# Side-chain changes in a nanobody against a DUF4158 protein

The target is a DUF4158 domain-containing protein from Actinomycetes, possibly a single domain of it.

Target sequence: MTSIERTAYPQFKRLTSARVLHAFFTPTAEETDWAQELARSPQALFALALALKCFQKMARFPSPEEISQVVVDHVRRCLGLAEDVEPDHRAASTAKWHRKKIRARQAWSMTSPGPG

Starting nanobody (VHH): QVQLQESGGGLVQAGGSLRLSCTASGRTDDVNAMGWFRQAPGKEREFVATVSTWINKTDYADSVKGRFTISRDNAKNTVYLQMNSLKPEDTAVYYCAAGRSSRSLRGGINVYWGQGTQVTVSS

Predicted complex (target, then binder):
Amino acid sequence: MTSIERTAYPQFKRLTSARVLHAFFTPTAEETDWAQELARSPQALFALALALKCFQKMARFPSPEEISQVVVDHVRRCLGLAEDVEPDHRAASTAKWHRKKIRARQAWSMTSPGPG
Amino acid sequence: QVQLQESGGGLVQAGGSLRLSCTASGRTDDVNAMGWFRQAPGKEREFVATVSTWINKTDYADSVKGRFTISRDNAKNTVYLQMNSLKPEDTAVYYCAAGRSSRSLRGGINVYWGQGTQVTVSS
């Protein structure tokens, strides 16, 4: 109980305010372009963008069940994806490849990985 | 491979309108951007407009903003360029382009090209 309140894991329970969503979970134009170059479908694009923003904030990749629906809905809206597009987290090889690409991107930025 | 078929070019008086169409076929699963470029005689090919096929994103060259509108019909794998208030300087061969992003199209990286359609605007 109390350890959840002092760890990075509960960060999703605290990530509901509009200010936090805007500051930490809004893909930039450059990030969107990067994700478009890599993704093979709109569902994969959505999943890749979510994974990137979560990694930047938390320095880890949360499971799909951990990501609050408010964050998911925010990213969908920012990207302009249709309402029925859901992130495709199901293909294990695709998720592994996405994580590899995200880690490489964040290392190349020459800035600290940004747990915000 | 991706194949692109343009249509809708022709001869039109200045001030008139034309609508170009481009239909994509083949392996279009990872095509996320389509657009139009043009090349006038003696000039380099230049960007006109792009639209993402997955996300809500369009871009226009400054020279065509307010006169041209790009749109898409994803069910038909088709993009359209509505060209209004045409000027003689719009005369060119218009090429459909397809790729993974607007950036890739504008950078010429991994781009599929159509054969082009002539647009001629007379005064």

The site comprises a helical stretch of the target carrying D33, Q36, E37 and L38, the loop A39–S41, and a largely nonpolar patch of P42, L45, L79, G80 and L81. The binder's CDR2 lays W54, I55 and N56 across the loop and patch. Binder K57 and R103 form salt bridges with target D33, while binder R100, S101 and S104 supply hydrogen bonds from CDR3.

All structures and outcomes here come from computation, and none from experiment. Numbering is sequential along each chain and follows no antibody scheme. Each trial changes the incumbent, the best binder design so far.

## 1. W54→L

W54→L in CDR2 is predicted to weaken binding. The tryptophan lies against target A39, R40, S41, P42 and L45, whereas the leucine variant cannot be placed reliably. Leucine is also hydrophobic, but is probably too small to cover the same surface.

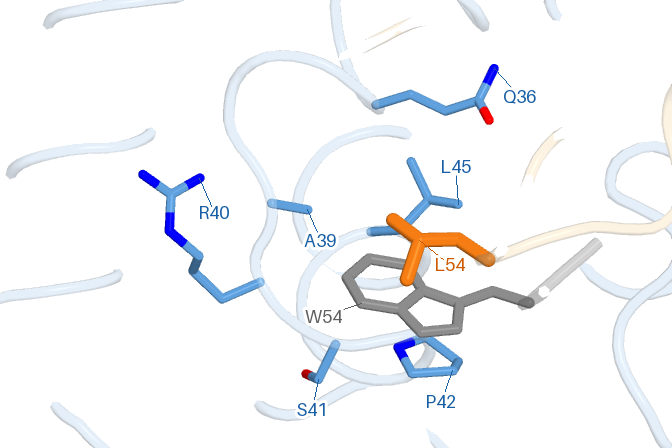
W54→L beside target Q36, A39–P42 and L45, with the old side chain gray, the new one orange and target residues blue. Each close-up shows one of several predicted models, with close polar atoms joined by dashes; the text follows the consensus of the predictions, so the two can differ.

## 2. D30→E and N32→I

With D30→E and N32→I in CDR1, predicted binding is weaker. The original residues only graze target R40 and Q36, respectively, and the variant has no dependable pose. A branched, nonpolar isoleucine may suit the glutamine's amide poorly, but the two changes cannot be separated.

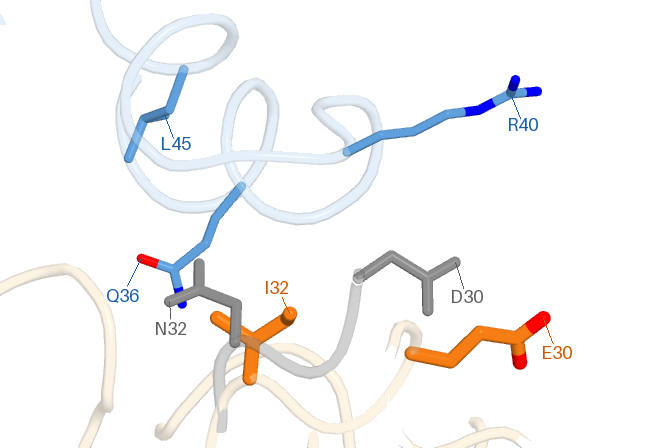
N32→I and D30→E with target Q36, R40 and L45.

## 3. N56→A and S101→N

Combining N56→A in CDR2 with S101→N in CDR3 is computed to be unfavorable. In the incumbent, N56 rests on target G80 and S101 hydrogen-bonds to target E37. Alanine offers less surface and asparagine needs more room than serine, so either could contribute; the variant's own contacts are uncertain.

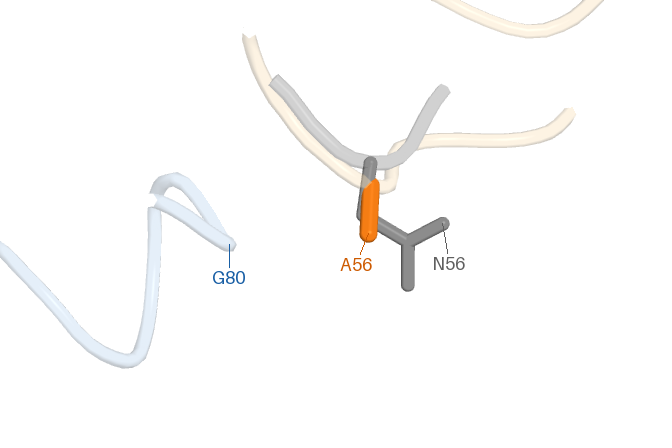
N56→A beside target G80.

## 4. I55→Y and S104→M

After I55→Y in CDR2 and S104→M in CDR3, the modelled interaction gets much weaker. Binder I55 fits against target Q36, L79 and L81, and binder S104 hydrogen-bonds to target E37. Tyrosine may crowd the leucines, and methionine lacks serine's hydroxyl, but no reliable structure emerges to test either explanation.

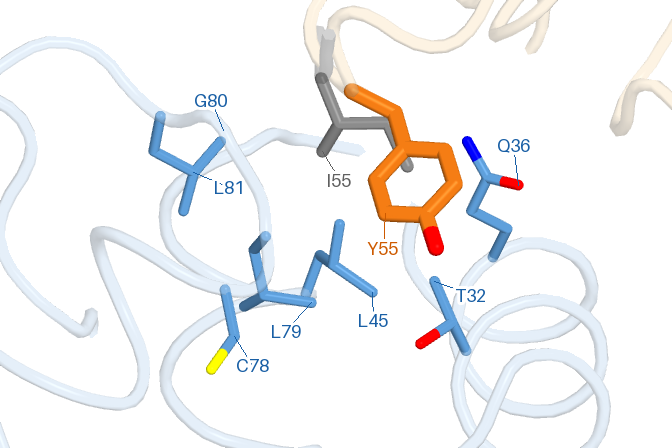
I55→Y among target T32, Q36, L45 and C78–L81.

## 5. D30→L, S52→G and R103→Q

D30→L, S52→G and R103→Q, one in each CDR, together weaken predicted binding. The first two positions make only glancing contact in the incumbent, while R103 forms a salt bridge with target D33. Neutral glutamine cannot supply that charge, a plausible cost, although the variant's placement is unresolved.

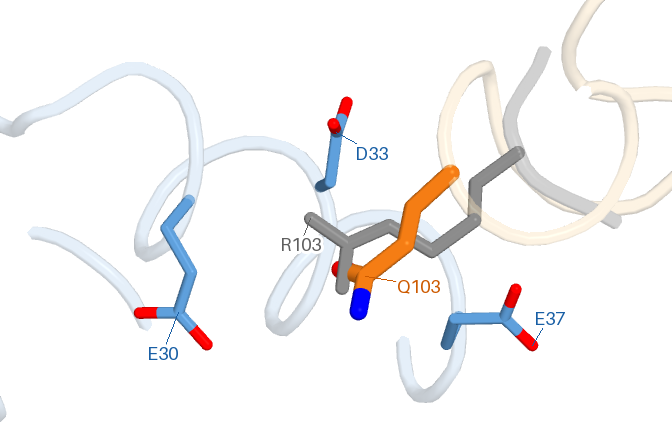
R103→Q with target E30, D33 and E37.

## 6. D30→E, W54→H and R100→Y

D30→E, W54→H and R100→Y leave predicted binding about the same, and the incumbent stays. The nanobody, however, adopts a different pose. Its H54 now touches target L38, W97 and K101, hydrogen-bonding to K101 and, through its own backbone, to target R40.

Binder Y100 trades the arginine's bonds to the target backbone at E37–A39 for a hydrogen bond to target E30 and packing against E30, W34 and W108. Binder E30 also meets target W108. The tie therefore says little about how these side chains suit the original pose.

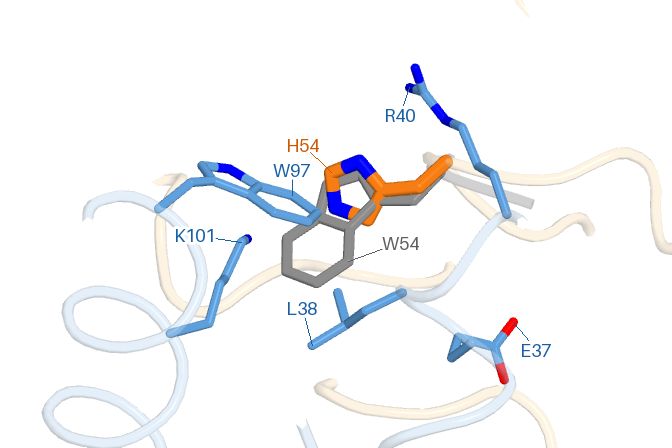
W54→H with target E37, L38, R40, W97 and K101, the old binder laid onto the new pose.

## 7. D29→E, N56→L and R100→Y

The combination of D29→E, N56→L and R100→Y is computed to be unfavorable. In the incumbent, D29 in CDR1 brushes target R40, N56 lies on target G80, and R100 bonds to the target backbone at E37–A39. Tyrosine has fewer hydrogen-bond donors than arginine, which may matter, but the variant yields no trustworthy pose.

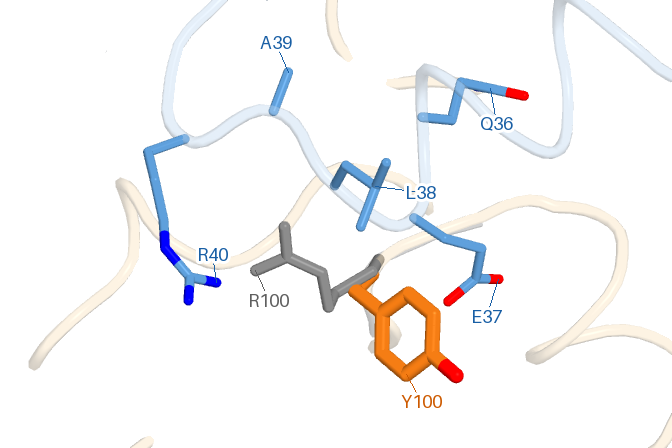
R100→Y beside target Q36–R40, with the variant laid onto the earlier design's pose.

## 8. S102→N

S102→N in CDR3 makes predicted binding much stronger, and the variant becomes the incumbent. The serine has no steady target contact, whereas asparagine hydrogen-bonds to target Q36 through both backbone and side chain. Binder N32 also gains bonds to Q36.

The longer amide, both a donor and an acceptor, appears to reach and complement the glutamine. This seems to outweigh the contacts lost between binder I55, N56 and S101 and target Q36, G80 and E37, respectively, the last a hydrogen bond.

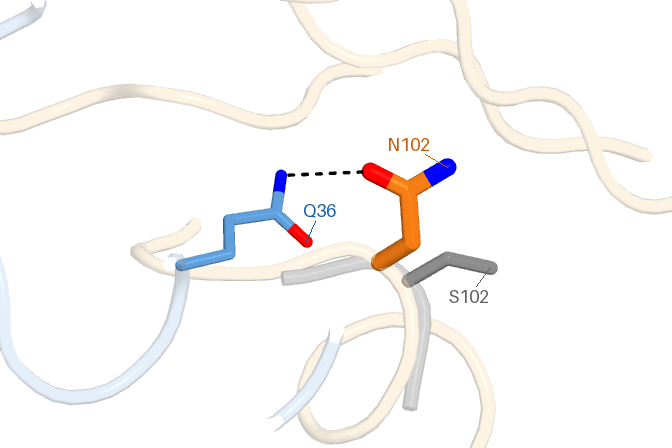
S102→N beside target Q36.

## 9. N32→D and R103→W

With N32→D and R103→W, the modelled interaction gets much weaker. Binder N32 hydrogen-bonds to target Q36, and binder R103 now pairs with both D33 and E37 of the target. The variant cannot be positioned with confidence. Removing a positive charge and adding a negative one probably suits this acidic helix poorly.

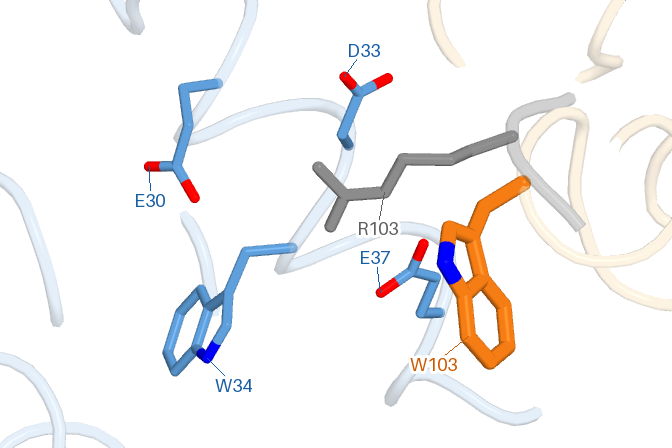
R103→W with target E30, D33, W34 and E37, the variant laid onto the earlier design's pose.

## 10. D30→R, N56→R and R100→H

D30→R, N56→R and R100→H are predicted to strengthen binding, and all three are carried forward. Binder R30 gains packing against target R40 despite their like charges. Binder R56 keeps the backbone-to-backbone bond with target L79, adds a hydrogen bond to the backbone of target R77 and rests on G80.

Binder H100 bonds to the target backbone at Q36, E37 and A39, where the incumbent's arginine reaches only E37 and sits near the positive R40. Binder S101 regains its bond to target E37 as R103 loses its salt bridge there. Fuller engagement of the target backbone may explain the gain, though no change is isolated.

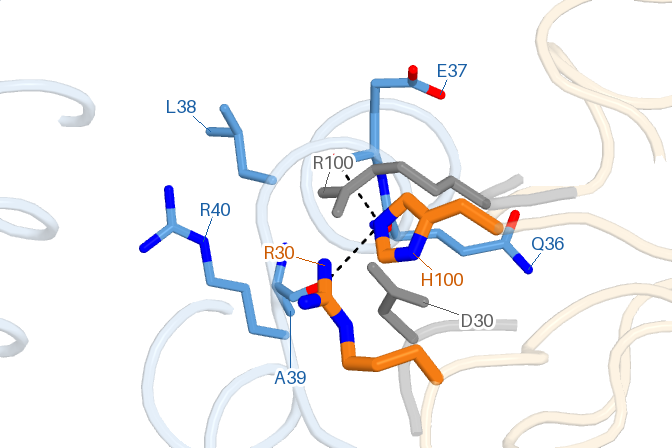
R100→H and D30→R beside target Q36–R40.

## 11. N32→D and S52→A

N32→D with S52→A is computed to be roughly neutral, and neither is kept. Aspartate still hydrogen-bonds to target Q36 and adds a bond from its backbone, while alanine gives up the serine's bond to that glutamine. The effects may be small or may cancel. Tolerance of aspartate here suggests that R103→W is the costlier change in trial 9.

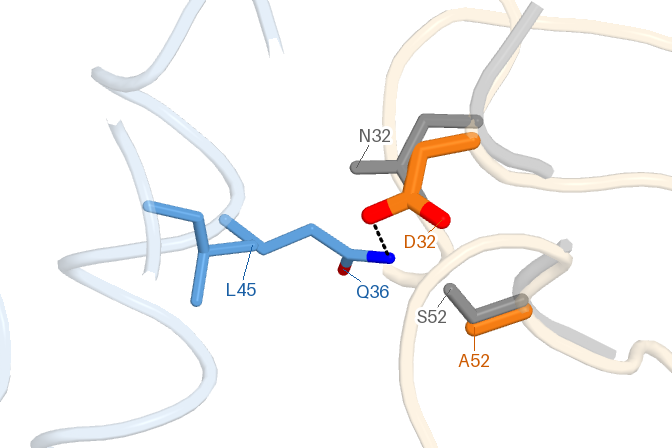
N32→D and S52→A with target Q36 and L45.

## 12. G107→D

Predicted binding is essentially unchanged by G107→D in CDR3, so the incumbent stays. Neither residue contacts the target steadily, which probably explains the indifference, although binder N102 picks up packing against target Q36.

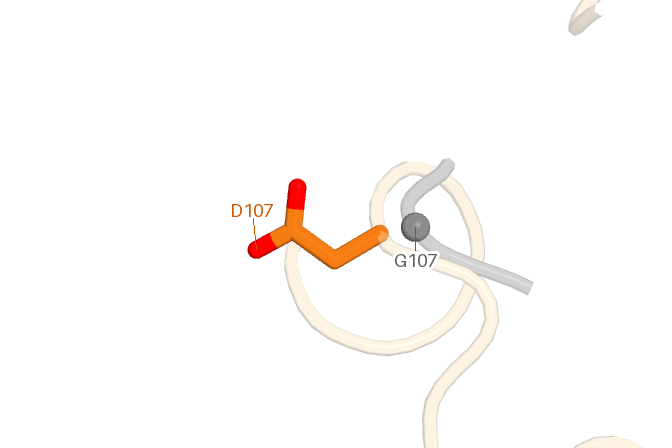
G107→D, with no target residue close enough to be drawn.

## 13. H100→W and N102→L

H100→W and N102→L are computed to be strongly unfavorable. Tryptophan makes no lasting contact where histidine bonds to the target backbone, and leucine touches target Q36 without asparagine's hydrogen bonds. Neighboring binder residues S101 and R103 also lose packing. Hydrophobic bulk appears to be a poor substitute for polar contacts in this part of CDR3.

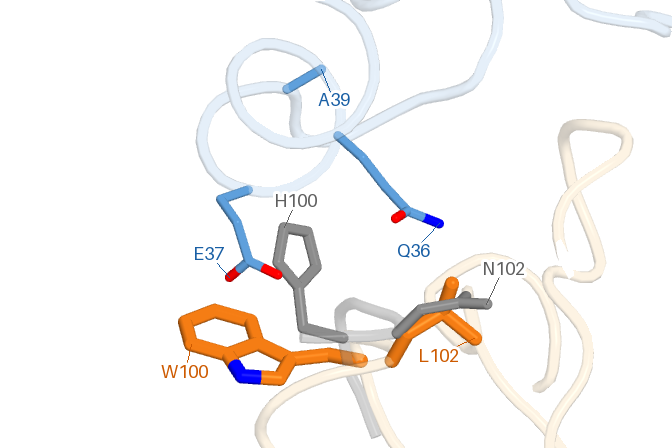
H100→W and N102→L with target Q36, E37 and A39.

## 14. S101→K

S101→K makes the modelled interaction much weaker. Serine sits against target Q36 and E37 and hydrogen-bonds to the latter, while lysine hardly meets E37 despite its opposite charge. The binder backbone at 102 and 103 gains bonds to E37, but H100 loses its bond there and binder N32 loses its hold on Q36. The long side chain probably does not fit and displaces the loop.

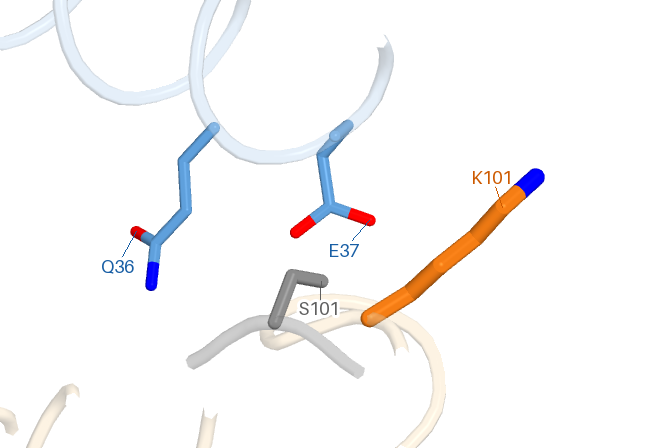
S101→K beside target Q36 and E37.

## 15. N32→S and S104→I

Predicted binding is stronger with N32→S and S104→I, and both enter the incumbent. The smaller serine bonds to target Q36 through its backbone and hydroxyl. Isoleucine replaces a hydrogen bond to target E37 with packing; binder S101 also loses its bond to E37, while R103 recovers its salt bridge. The glutamate may be better served by a charged partner and a nonpolar neighbor, but either change could account for the gain.

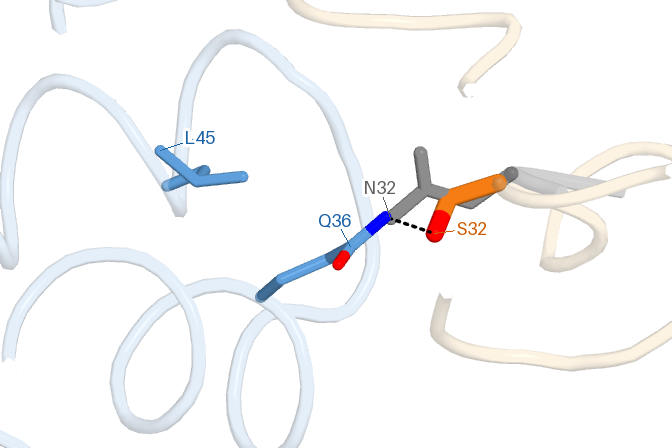
N32→S with target Q36 and L45.

## 16. N102→S

The reversion N102→S is predicted to weaken binding. Serine keeps both kinds of hydrogen bond to target Q36, so its direct contacts do not explain the result. The cost may be indirect: binder H100 loses its bond to the Q36 backbone and R103 shifts its packing from target D33 to E37, although binder I55 gains contact with Q36.

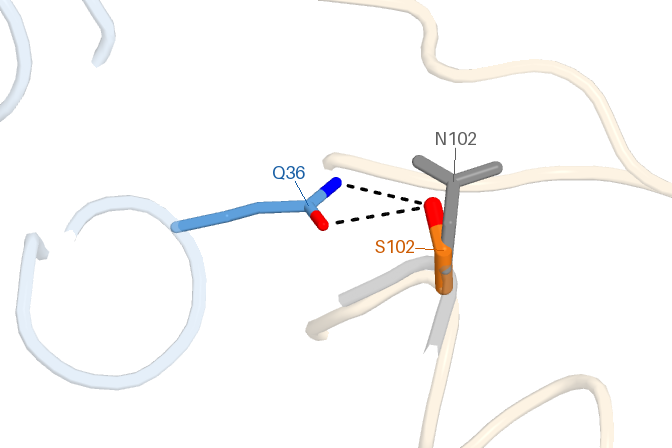
N102→S beside target Q36.

## 17. S32→Y, R56→S and I104→R

After S32→Y, R56→S and I104→R, predicted binding is much weaker. Tyrosine lies against target R40 and forfeits the bonds to Q36. Binder S56 retains the backbone bond with target L79 but loses R77, C78 and G80, and binder W54 and H100 lose contacts with target A39. New links to target E37, a salt bridge from R104 and a hydrogen bond from S101, apparently cannot compensate.

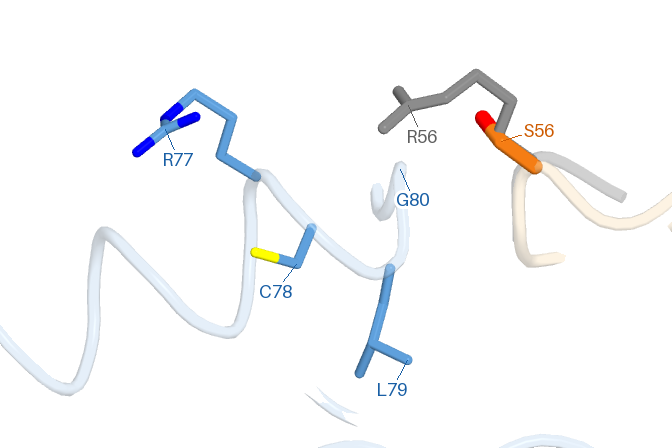
R56→S beside target R77, C78, L79 and G80.

## 18. S101→H

S101→H is computed to be highly unfavorable. Histidine keeps the packing against target Q36 but not E37. Binder S32 loses its bonds to Q36, and binder I55 exchanges contact with target L45 for Q36. As with lysine, a larger residue here seems to disturb the way CDR1 meets the glutamine.

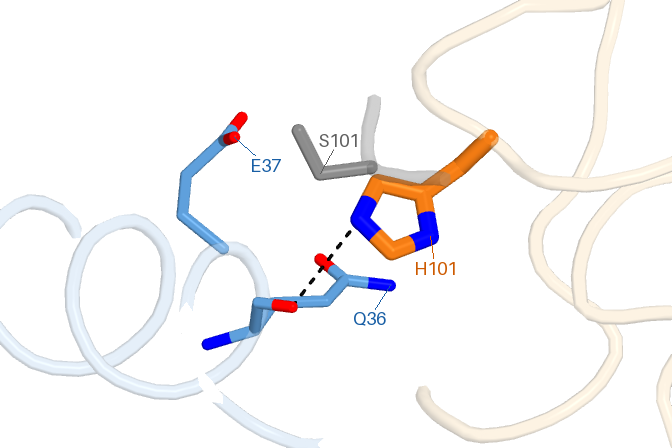
S101→H beside target Q36 and E37.

## What the target wants from a binder

The best design is the incumbent from trial 15, which differs from the start by D30→R, N32→S, N56→R, R100→H, S102→N and S104→I. Its predicted binding is much stronger than the starting design's, and its interface is modelled with confidence.

Final sequence: QVQLQESGGGLVQAGGSLRLSCTASGRTDRVSAMGWFRQAPGKEREFVATVSTWIRKTDYADSVKGRFTISRDNAKNTVYLQMNSLKPEDTAVYYCAAGHSNRILRGGINVYWGQGTQVTVSS

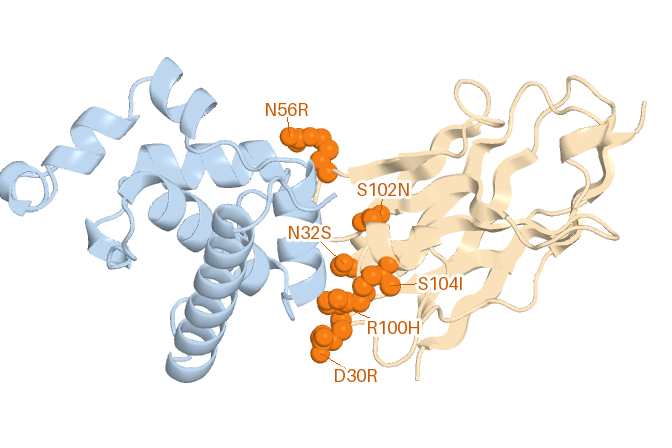
The final complex, with the target pale blue, the binder pale orange and side chains that differ from the start as orange spheres.

The predictions favor compact polar side chains around target Q36 and the adjoining backbone. Asparagine at binder position 102 has the clearest support, beating serine in two backgrounds. It is accompanied by serine at 32 and 52 and histidine at 100, while position 101 does best with its small serine.

The target's acidic E30, D33 and E37 are met by positive charge from binder R103, with K57 also pairing with D33 and I104 packing against E37. In CDR2, the favored design has a broad aromatic W54 over target A39–P42 and L45, an aliphatic I55 against the target's leucines, and a long hydrogen-bond donor, R56, reaching the target backbone at R77 and C78.

The predictions disfavor lysine or histidine at binder position 101 and leucine at 54. On the less direct evidence of combined changes, they also disfavor removing the charge at 103, placing bulky residues at 32 or 55, and replacing the polar pair at 100 and 102 with hydrophobic side chains.